# Substitutions in an antibody Fv modelled against Cmr5

The starting design is an antibody Fv set against a helical face and adjoining loops of Cmr5, a bacterial type III-B CRISPR protein. The structures and effects described here come from a structural model and are plausible but untested predictions.

Target: MPTTSLDQQRAAYAWQCVQGCSGDYTNLAKAAPALIMNNGLMQALAFYQSKSKPHHLALNKHLREWLKTRFPKQFAGGNYAEVMQGLFGCEDPHFYPQATDETLALLRWIRQFAAANS

Starting design: VH: QVQLKQSGPGLVQPGGSLSITCTVSGFSLTDYHVHWVRQSPGKGLEWLGVIYASGSTNYNTPFTSRLSINKDNSKSQVFFKMNSLQSNDTAIYYCARDPALILIDRQYWGQGTLVTVSA VL: DIQMTQSPVILSVSPGERVSFSCRASQSVMFFVHWYQQRTNGSPRLLIKYASTLESGIPSRFSGSGSGTDFTLSINSVESEDIADYYCQQVLSNPWTFGAGTKLELK

Modelled complex:
């Protein structure tokens, strides 16, 4: 029986993610919800991967590992190719909106905690 | 298999320096934070500092002038160095990996390094 | 720094009894509390993470509860292997801080 709520699990993970983060990571995290809402989750992950600076790769990794944790059957693993293949290839029409909503829910915590650490 | 293995025990003279190497396996230092904690009869469990996955560090205030934590990601090693040891620094020193994912990850500790400071 | 105050210092119990360990934080730490067991000559062993989540491999007789400033670790039926020192730790704010511990002993 889990005694920690899903939102508490998001908060605990987000807290770990932001420890030691840079100001650049904080700024990236602040902009991430709008990028996802305007361009889509896959495009946001692809963008961060293409930029390839440490803070882009860090945020990308934080989102991907959370997605793997939340939807373990949808992804072969947590690396960039595995997560993108799971997002692109899923036949369940409800999955991609769920993954997007989950990512936005995590980002609310990441943004708040990153700002507090900066 | 996740492991943190610490270098062996130390006998340090007052004013001397302590170096401990924590060699990790089963995970990448670019993915996890590594914390240092010591345990002594007088002060119990005391947090000393952390080296984050990013490579940045945070030290407990009393130790900022004499503690240095570094790592080599390619060698999977974390290096703990403390200077100006006195008798009250006698303790068991541990490195520990914090869980990142609350439901999947476990916390792991090194076996400890007994450090004795005596003349 | 956030102080973590444990009580009592010693718990003496018979096997099979239920016991509870208390931990109080000097200010709110939300649910960011860990509980540890340390047997003689052993390293600390994480039992409960984030106030109430049982660590992998820990017997179900252990449980944790609380939020904010007041936290409880419970063993619903003490076994002889549970004889150890027990520590709470807050992990919300650097520096991490630990309680002074509670010793569990058999009567």
């Amino acid at each position: 029986m889990p005694t920690t709520s899903l939102d508490q699990q998001r908060a605990a993970y987000a807290w770990q993610c932001v420890q030691g983060c840079s100001g650049d990571y904080t700024n990236l995290a602040k902009a991430a919800p709008a990028l996802i809402m305007n361009n889509g989750l896959m495009q946001a992950l692809a963008f961060y991967q293409s930029k390839s600076k440490p803070h882009h790769l860090a945020l990308n990794k934080h989102l991907r590992e959370w997605l793997k944790t939340r939807f373990p059957k949808q992804f072969a693993g947590g690396n960039y190719a595995e997560v993108m293949q799971g997002l692109f290839g899923c036949e369940d029409p409800h999955f991609y909106p769920q993954a997007t909503d989950e990512t936005l829910a995590l980002l609310r915590w990441i943004r708040q905690f990153a700002a507090a650490n900066s | 298999q996740v492991q943190l293995k610490q270098s062996g025990p130390g006998l340090v003279q007052p004013g001397g320096s302590l170096s401990i190497t924590c060699t990790v396996s089963g995970f990448s230092l670019t993915d996890y934070h590594v914390h240092w904690v010591r345990q002594s009869p007088g002060k119990g469990l005391e947090w000393l500092g952390v080296i984050y996955a990013s490579g940045s560090t945070n030290y407990n205030t009393p130790f900022t002038s004499r503690l240095s934590i570094n790592k080599d990601n390619s060698k999977s090693q974390v290096f703990f160095k403390m200077n100006s040891l006195q008798s009250n620094d006698t303790a068991i020193y541990y490195c520990a990996r914090d869980p990142a994912l609350i439901l999947i990850d476990r916390q792991y500790w090194g076996q400890g390094t007994l450090v004795t400071v005596s003349a | 720094d956030i102080q973590m105050t444990q009580s009592p210092v010693i718990l003496s119990v018979s096997p099979g009894e239920r016991v509870s360990f208390s931990c109080r934080a000097s200010q709110s730490v939300m649910f960011f509390v860990h509980w540890y067991q340390q047997r003689t000559n052993g390293s600390p062993r994480l039992l409960i993470k984030y106030a109430s989540t049982l660590e992998s491999g820990i017997p179900s007789r252990f449980s944790g509860s609380g939020s904010g400033t007041d936290f409880t670790l419970s063993i619903n039926s003490v076994e002889s292997e549970d004889i150890a020192d027990y520590y709470c730790q807050q992990v919300l704010s650097n520096p991490w801080t630990f309680g002074a511990g509670t010793k569990l002993e058999l009567k």

H: and L: mark heavy- and light-chain residues, numbered sequentially along each chain; unprefixed residues are the target's. CDR-H3 and the light chain cover the helix from Gln8 to Gln16, and CDR-L2 also reaches Thr4. CDR-H2 meets the loop at Gln19 and Gly20, while H:Asp31 forms a salt bridge with Lys61. Each candidate is made from, and compared with, the running best.

## L:W96R

L:Trp96, in CDR-L3, has no consistent contact with the target. With arginine there, predicted binding is much stronger, and the candidate becomes the running best.

L:Arg96 only grazes Gln16. H:Ala100 gains contact with Gln16 and the L:Leu92 backbone bonds to Trp15, while hydrogen bonds from H:Ser56 and H:Pro99 are lost. A flexible hydrogen-bond donor may suit the polar Gln16, but the contacts do not explain so large a gain.

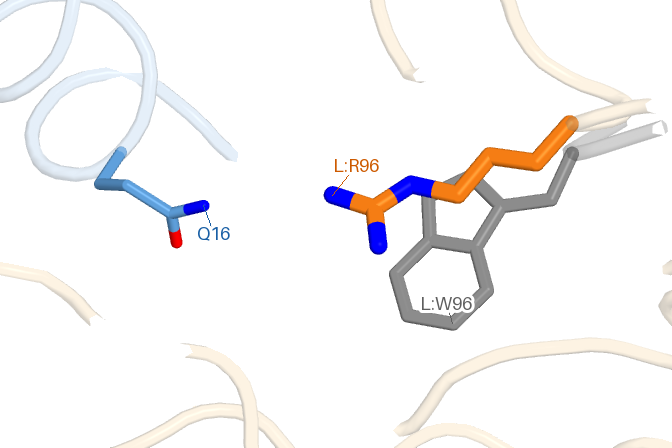
L:W96R beside Gln16, with the old side chain gray, the new one orange and the target blue. The close-ups each come from a single predicted structure, whose polar contacts are dashed; the discussion ignores those that don't recur across predictions.

## H:P99I + H:A100Y

In CDR-H3, H:Pro99 brushes Gln16 and H:Ala100 rests against it. The pair of substitutions is predicted to be helpful and is carried forward.

H:Tyr100 spreads across Tyr13, Gln16 and Cys17, the H:Ile99 backbone bonds to Gln16, and H:Ser56 regains its bond to Gly20. The ring probably covers helix surface that alanine cannot reach, although neither substitution is tested alone.

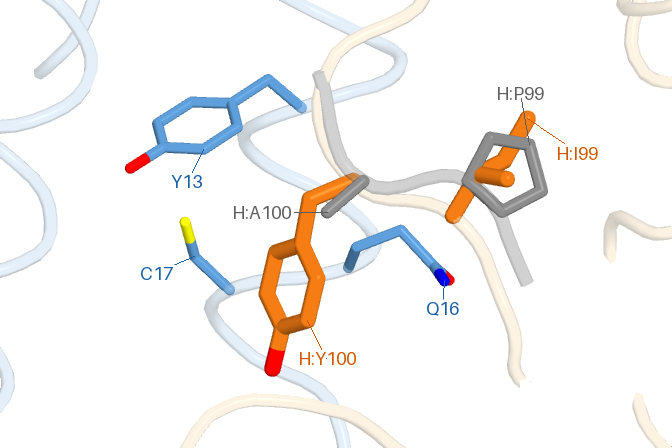
H:P99I + H:A100Y with Tyr13, Gln16 and Cys17.

## H:H33F

H:His33, in CDR-H1, hydrogen-bonds to the Gln16 backbone and lies against Gln19. This candidate ranks far worse and is dropped.

Phenylalanine touches both glutamines but lacks the ring nitrogens needed for the bond. A hydrogen bond that L:Arg96 makes to Gln16 in the running best also disappears. The position appears to need polarity as well as a ring.

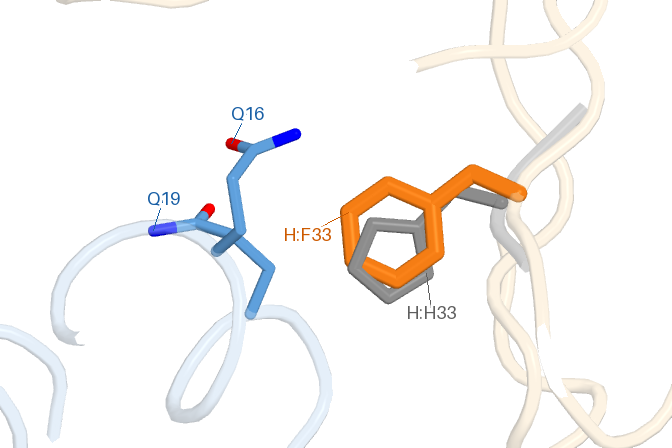
H:H33F with Gln16 and Gln19.

## H:I102P

H:Ile102, in CDR-H3, sits against Gln9 and Ala12. Proline is predicted to be harmless but brings no clear gain, so isoleucine stays.

H:Pro102 keeps both contacts, and H:Tyr100 adds a bond to the Gln16 backbone. Either nonpolar side chain seems adequate for this patch.

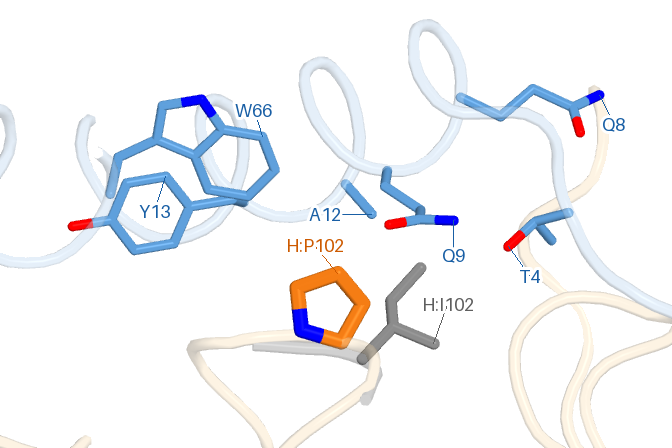
H:I102P amid Thr4, Gln8, Gln9, Ala12, Tyr13 and Trp66.

## L:F32N + L:S52W

L:Phe32, in CDR-L1, lies against Ala12 and Trp15, while L:Ser52, in CDR-L2, hydrogen-bonds to Thr3. Predicted binding is much weaker, and neither substitution is kept.

L:Asn32 makes no lasting contact, and neighbouring L:Phe31 loses Ala12. L:Trp52 trades the serine's bonds for contact with Pro2, Thr3 and Gln8. Uncovering the nonpolar patch is a plausible cost, but this pair cannot apportion the loss.

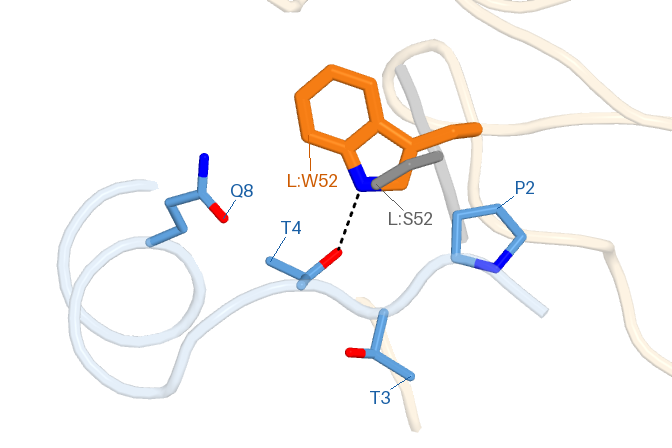
L:S52W with Pro2, Thr3, Thr4 and Gln8.

## L:Y50R

L:Tyr50, in CDR-L2, covers Ala12. Arginine is predicted to be very harmful and is rejected.

The variant cannot be placed reliably on the target, so its contacts are unknown. A charged, flexible side chain is presumably a poor replacement for a ring over an alanine methyl group.

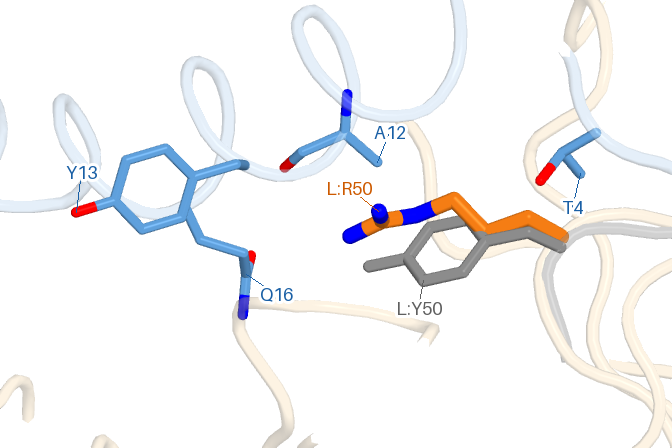
L:Y50R overlaid on the running best's pose, with Thr4, Ala12, Tyr13 and Gln16.

## H:L101G + L:T53D

H:Leu101, in CDR-H3, nestles against Tyr13, Trp66 and Thr69, and L:Thr53, in CDR-L2, hydrogen-bonds to Thr4. The candidate ranks worse, leaving the running best unchanged.

L:Asp53 preserves the Thr4 bond, whereas H:Gly101 only skims Ala12, Tyr13 and Gln16. Lost hydrophobic packing is the likelier cause, though the added charge may contribute.

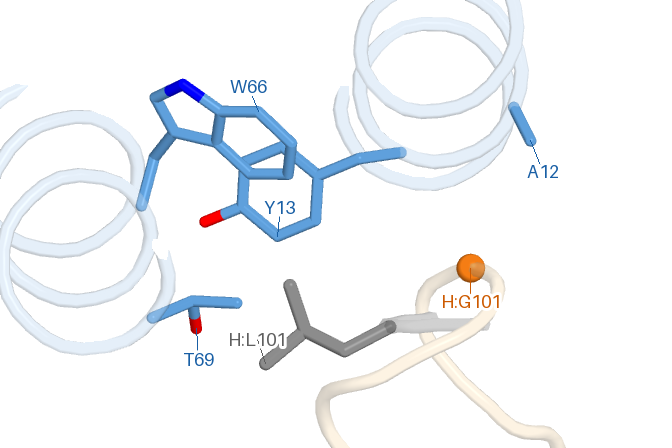
H:L101G with Ala12, Tyr13, Trp66 and Thr69.

## L:F32N

Here L:Phe32, the ring against Ala12 and Trp15, is replaced alone. The candidate ranks far worse and is discarded.

No dependable binding arrangement emerges. A small polar amide probably cannot cover this nonpolar surface. This substitution could account for the earlier loss with L:S52W, whose own effect remains unknown.

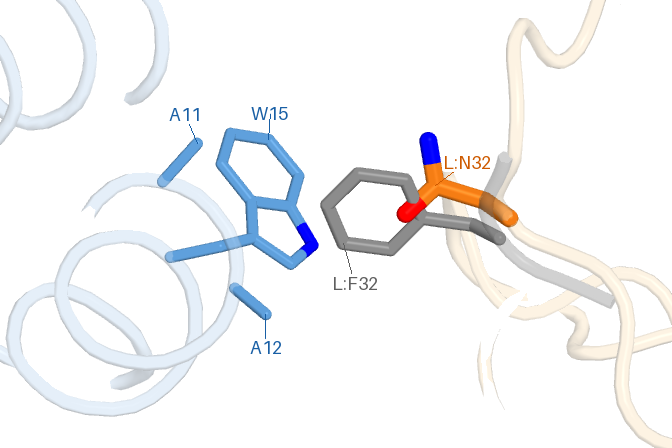
L:F32N overlaid on the running best's pose, with Ala11, Ala12 and Trp15.

## H:Y52R + L:T53P

H:Tyr52, in CDR-H2, lies over Gln19 and Gly20, and L:Thr53 bonds to Thr4. Together the substitutions are predicted to be very harmful and are not retained.

H:Arg52 still reaches both loop residues, but H:Ser54 and H:Ser56 lose their bonds to the Gly20 backbone. L:Pro53, lacking a hydroxyl, touches Thr4 without bonding, and the L:Ser52 backbone releases Thr3. Either disrupted site could be responsible.

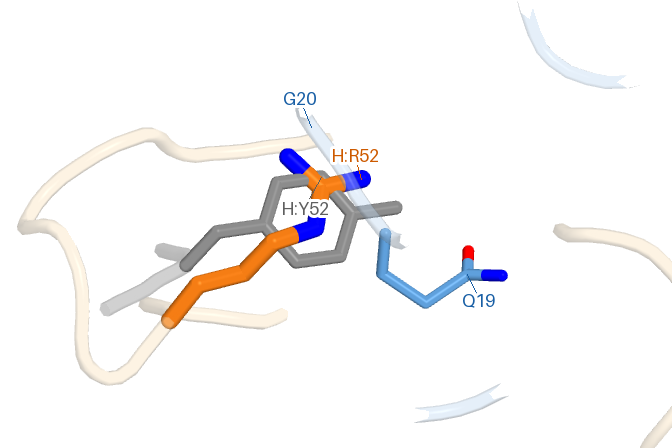
H:Y52R with Gln19 and Gly20.

## H:Y52T

Threonine replaces the H:Tyr52 ring over Gln19 and Gly20. Predicted binding is weaker, so tyrosine remains.

H:Thr52 touches only Gln19, although H:Ser56 moves against Gly20. Glycine leaves its backbone exposed, and a broad ring probably covers that surface better than a short, branched side chain.

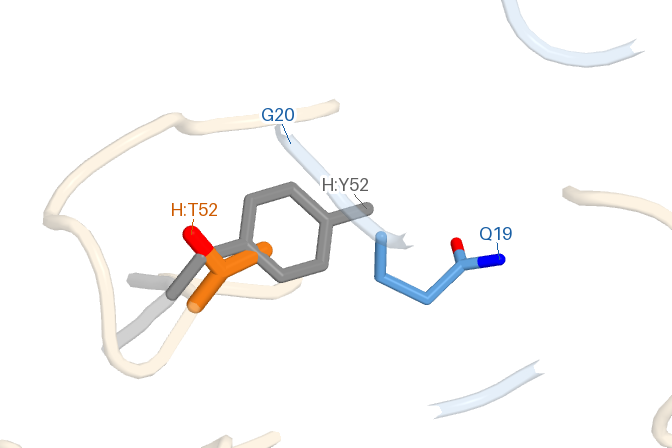
H:Y52T with Gln19 and Gly20.

## H:Y52R

Arginine now replaces H:Tyr52, at Gln19 and Gly20, with L:Thr53 left intact. This ranks far worse and is set aside.

Both contacts persist, yet the H:Ser54 and H:Ser56 bonds to Gly20 and the L:Ser52 backbone bond to Thr3 again vanish. These losses therefore do not require L:T53P. Reach alone seems insufficient: the flat, neutral ring may also help seat the neighbouring serines.

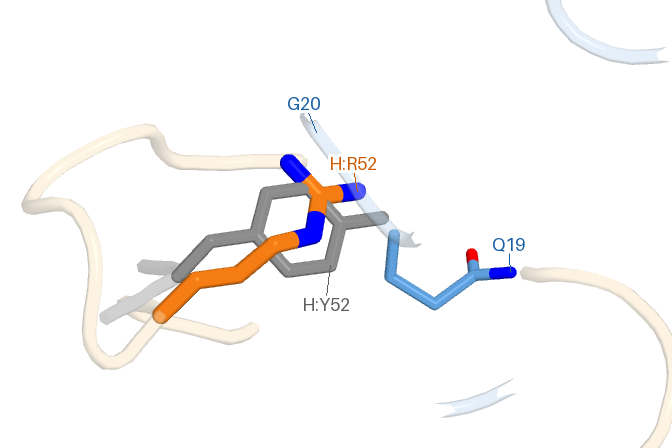
The single substitution H:Y52R with Gln19 and Gly20.

## H:Y100P + H:L101F

H:Tyr100 spans Tyr13, Gln16 and Cys17, and H:Leu101 contacts Tyr13, Trp66 and Thr69. Predicted binding is much weaker, and the running best stands.

H:Pro100 scarcely meets Gln16, H:Phe101 retains only Tyr13, and the H:Ile99 backbone bond is lost. Proline may distort the loop and phenylalanine may fit the leucine's niche poorly; their effects cannot be separated.

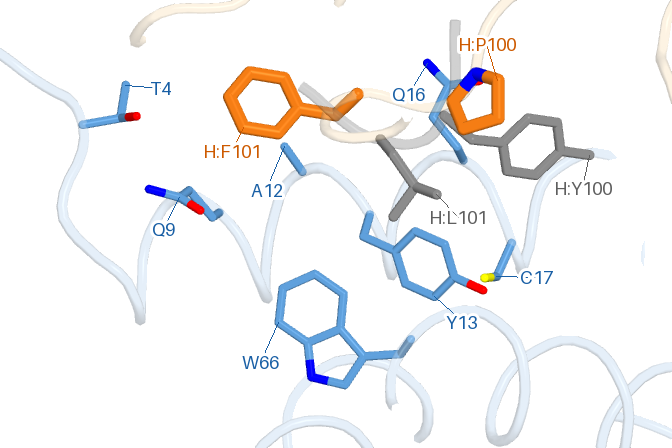
H:Y100P + H:L101F amid Thr4, Gln9, Ala12, Tyr13, Gln16, Cys17 and Trp66.

## H:Y52N

Asparagine takes the place of H:Tyr52 against Gln19 and Gly20. It is predicted to be harmful and is not adopted.

H:Asn52 keeps only Gln19, and H:Ser56 loses its Gly20 bond. Like threonine, it appears too small to cover the loop.

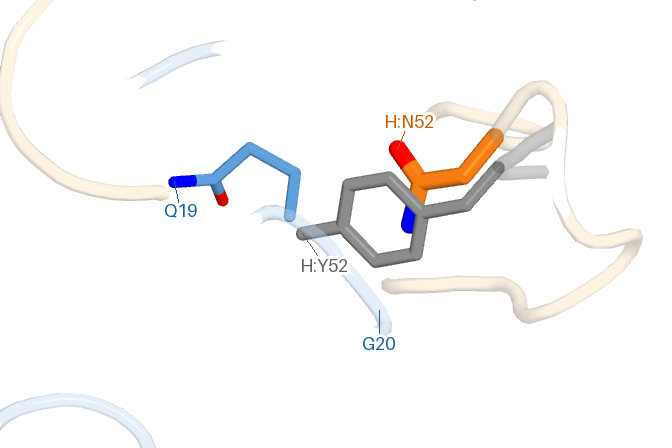
H:Y52N with Gln19 and Gly20.

## H:Y52G + L:S52N

These substitutions remove the H:Tyr52 ring from Gln19 and Gly20 and alter L:Ser52, which bonds to Thr3. The candidate ranks far worse and goes no further.

H:Gly52 has no stable contact, and the bonds from H:Ser54 to Gly20 and L:Arg96 to Gln16 disappear. L:Asn52 bonds to Thr4 instead of Thr3. Given the other H:Tyr52 variants, the missing ring is the likelier cause, but L:S52N is not tested alone.

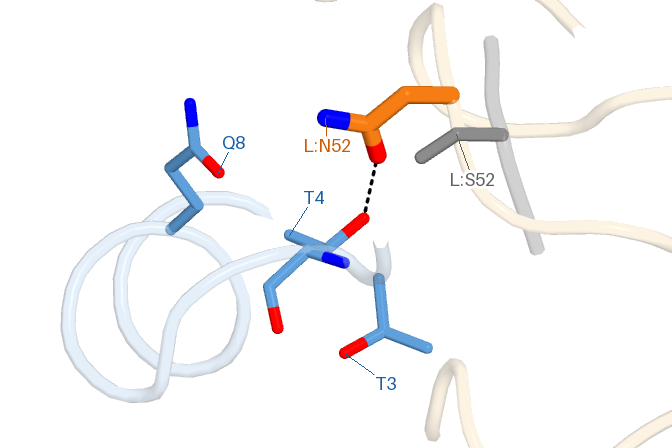
L:S52N with Thr3, Thr4 and Gln8.

## L:F32L

Leucine replaces L:Phe32 at Ala12 and Trp15, keeping the position hydrophobic. Predicted binding is much weaker, so phenylalanine stays.

L:Leu32 holds no consistent contact, and H:Ile102 shifts from Ala12 to Thr4. Taken with asparagine, this suggests that the site needs the size and flat face of an aromatic ring.

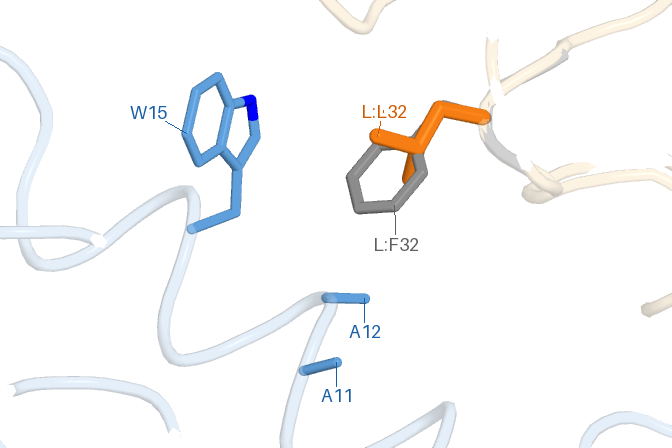
L:F32L with Ala11, Ala12 and Trp15.

## H:A53D + H:S54T

In CDR-H2, H:Ala53 makes no regular target contact, while H:Ser54 bonds to the Gly20 backbone. The candidate ranks better and becomes the running best.

H:Thr54 keeps the bond and also rests against Gly20, plausibly through its extra methyl group. The H:Thr30 backbone gains a bond to Lys61, and H:His33 loses contact with Gln19. H:Asp53 stays off the target but could act indirectly, so the credit belongs to the pair.

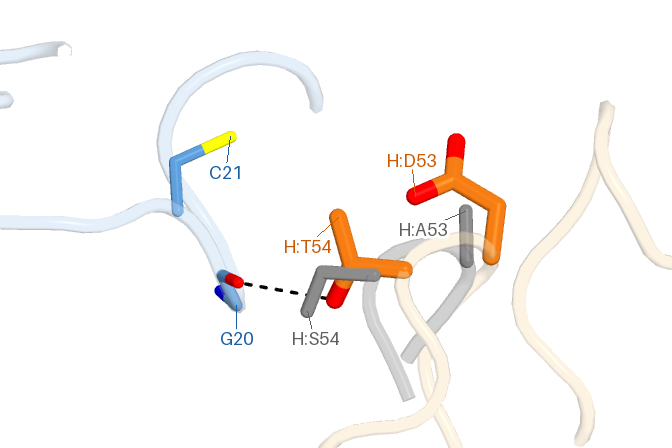
H:A53D + H:S54T with Gly20 and Cys21.

## The best design and what the target favors

The overall best carries H:A53D + H:S54T + H:P99I + H:A100Y + L:W96R. It ranks far better than the start, and its interface is modelled with confidence.

Final design: VH: QVQLKQSGPGLVQPGGSLSITCTVSGFSLTDYHVHWVRQSPGKGLEWLGVIYDTGSTNYNTPFTSRLSINKDNSKSQVFFKMNSLQSNDTAIYYCARDIYLILIDRQYWGQGTLVTVSA VL: DIQMTQSPVILSVSPGERVSFSCRASQSVMFFVHWYQQRTNGSPRLLIKYASTLESGIPSRFSGSGSGTDFTLSINSVESEDIADYYCQQVLSNPRTFGAGTKLELK

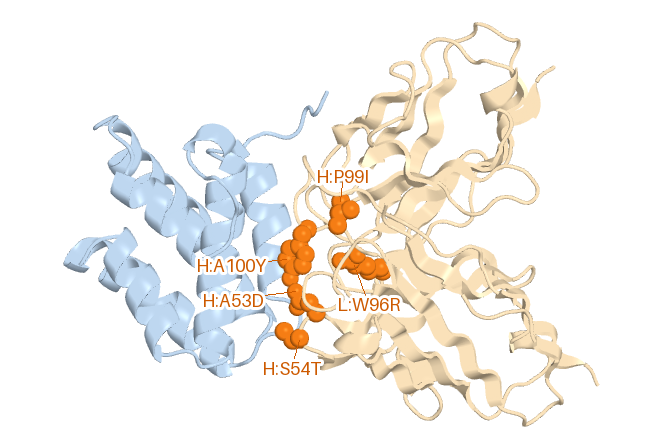
The final complex, with the target pale blue, the binder pale orange and side chains that differ from the start as orange spheres.

The predictions favor aromatic and nonpolar cover for the target's helix: L:Phe32 over Ala12 and Trp15, L:Tyr50 over Ala12, H:Tyr100 along Tyr13, Gln16 and Cys17, and H:Leu101 against Tyr13, Trp66 and Thr69. Support for the latter two comes only from paired substitutions. H:102 accepts isoleucine or proline.

Gln16 appears to want polar partners, supplied by H:His33, H:Asp98, L:Arg96 and the H:Ile99 backbone. At Gln19 and Gly20, the predictions favor H:Tyr52, with small hydroxyl side chains at H:54 and H:56 bonding to the glycine backbone. At the edges, H:Asp31 pairs with Lys61, and L:Ser52 and L:Thr53 bond to Thr3 and Thr4, though none is tested alone.

The predictions argue against shrinking the rings at L:32 or H:52, putting arginine at L:50 or H:52, and exchanging the polar H:His33 for a purely hydrophobic ring.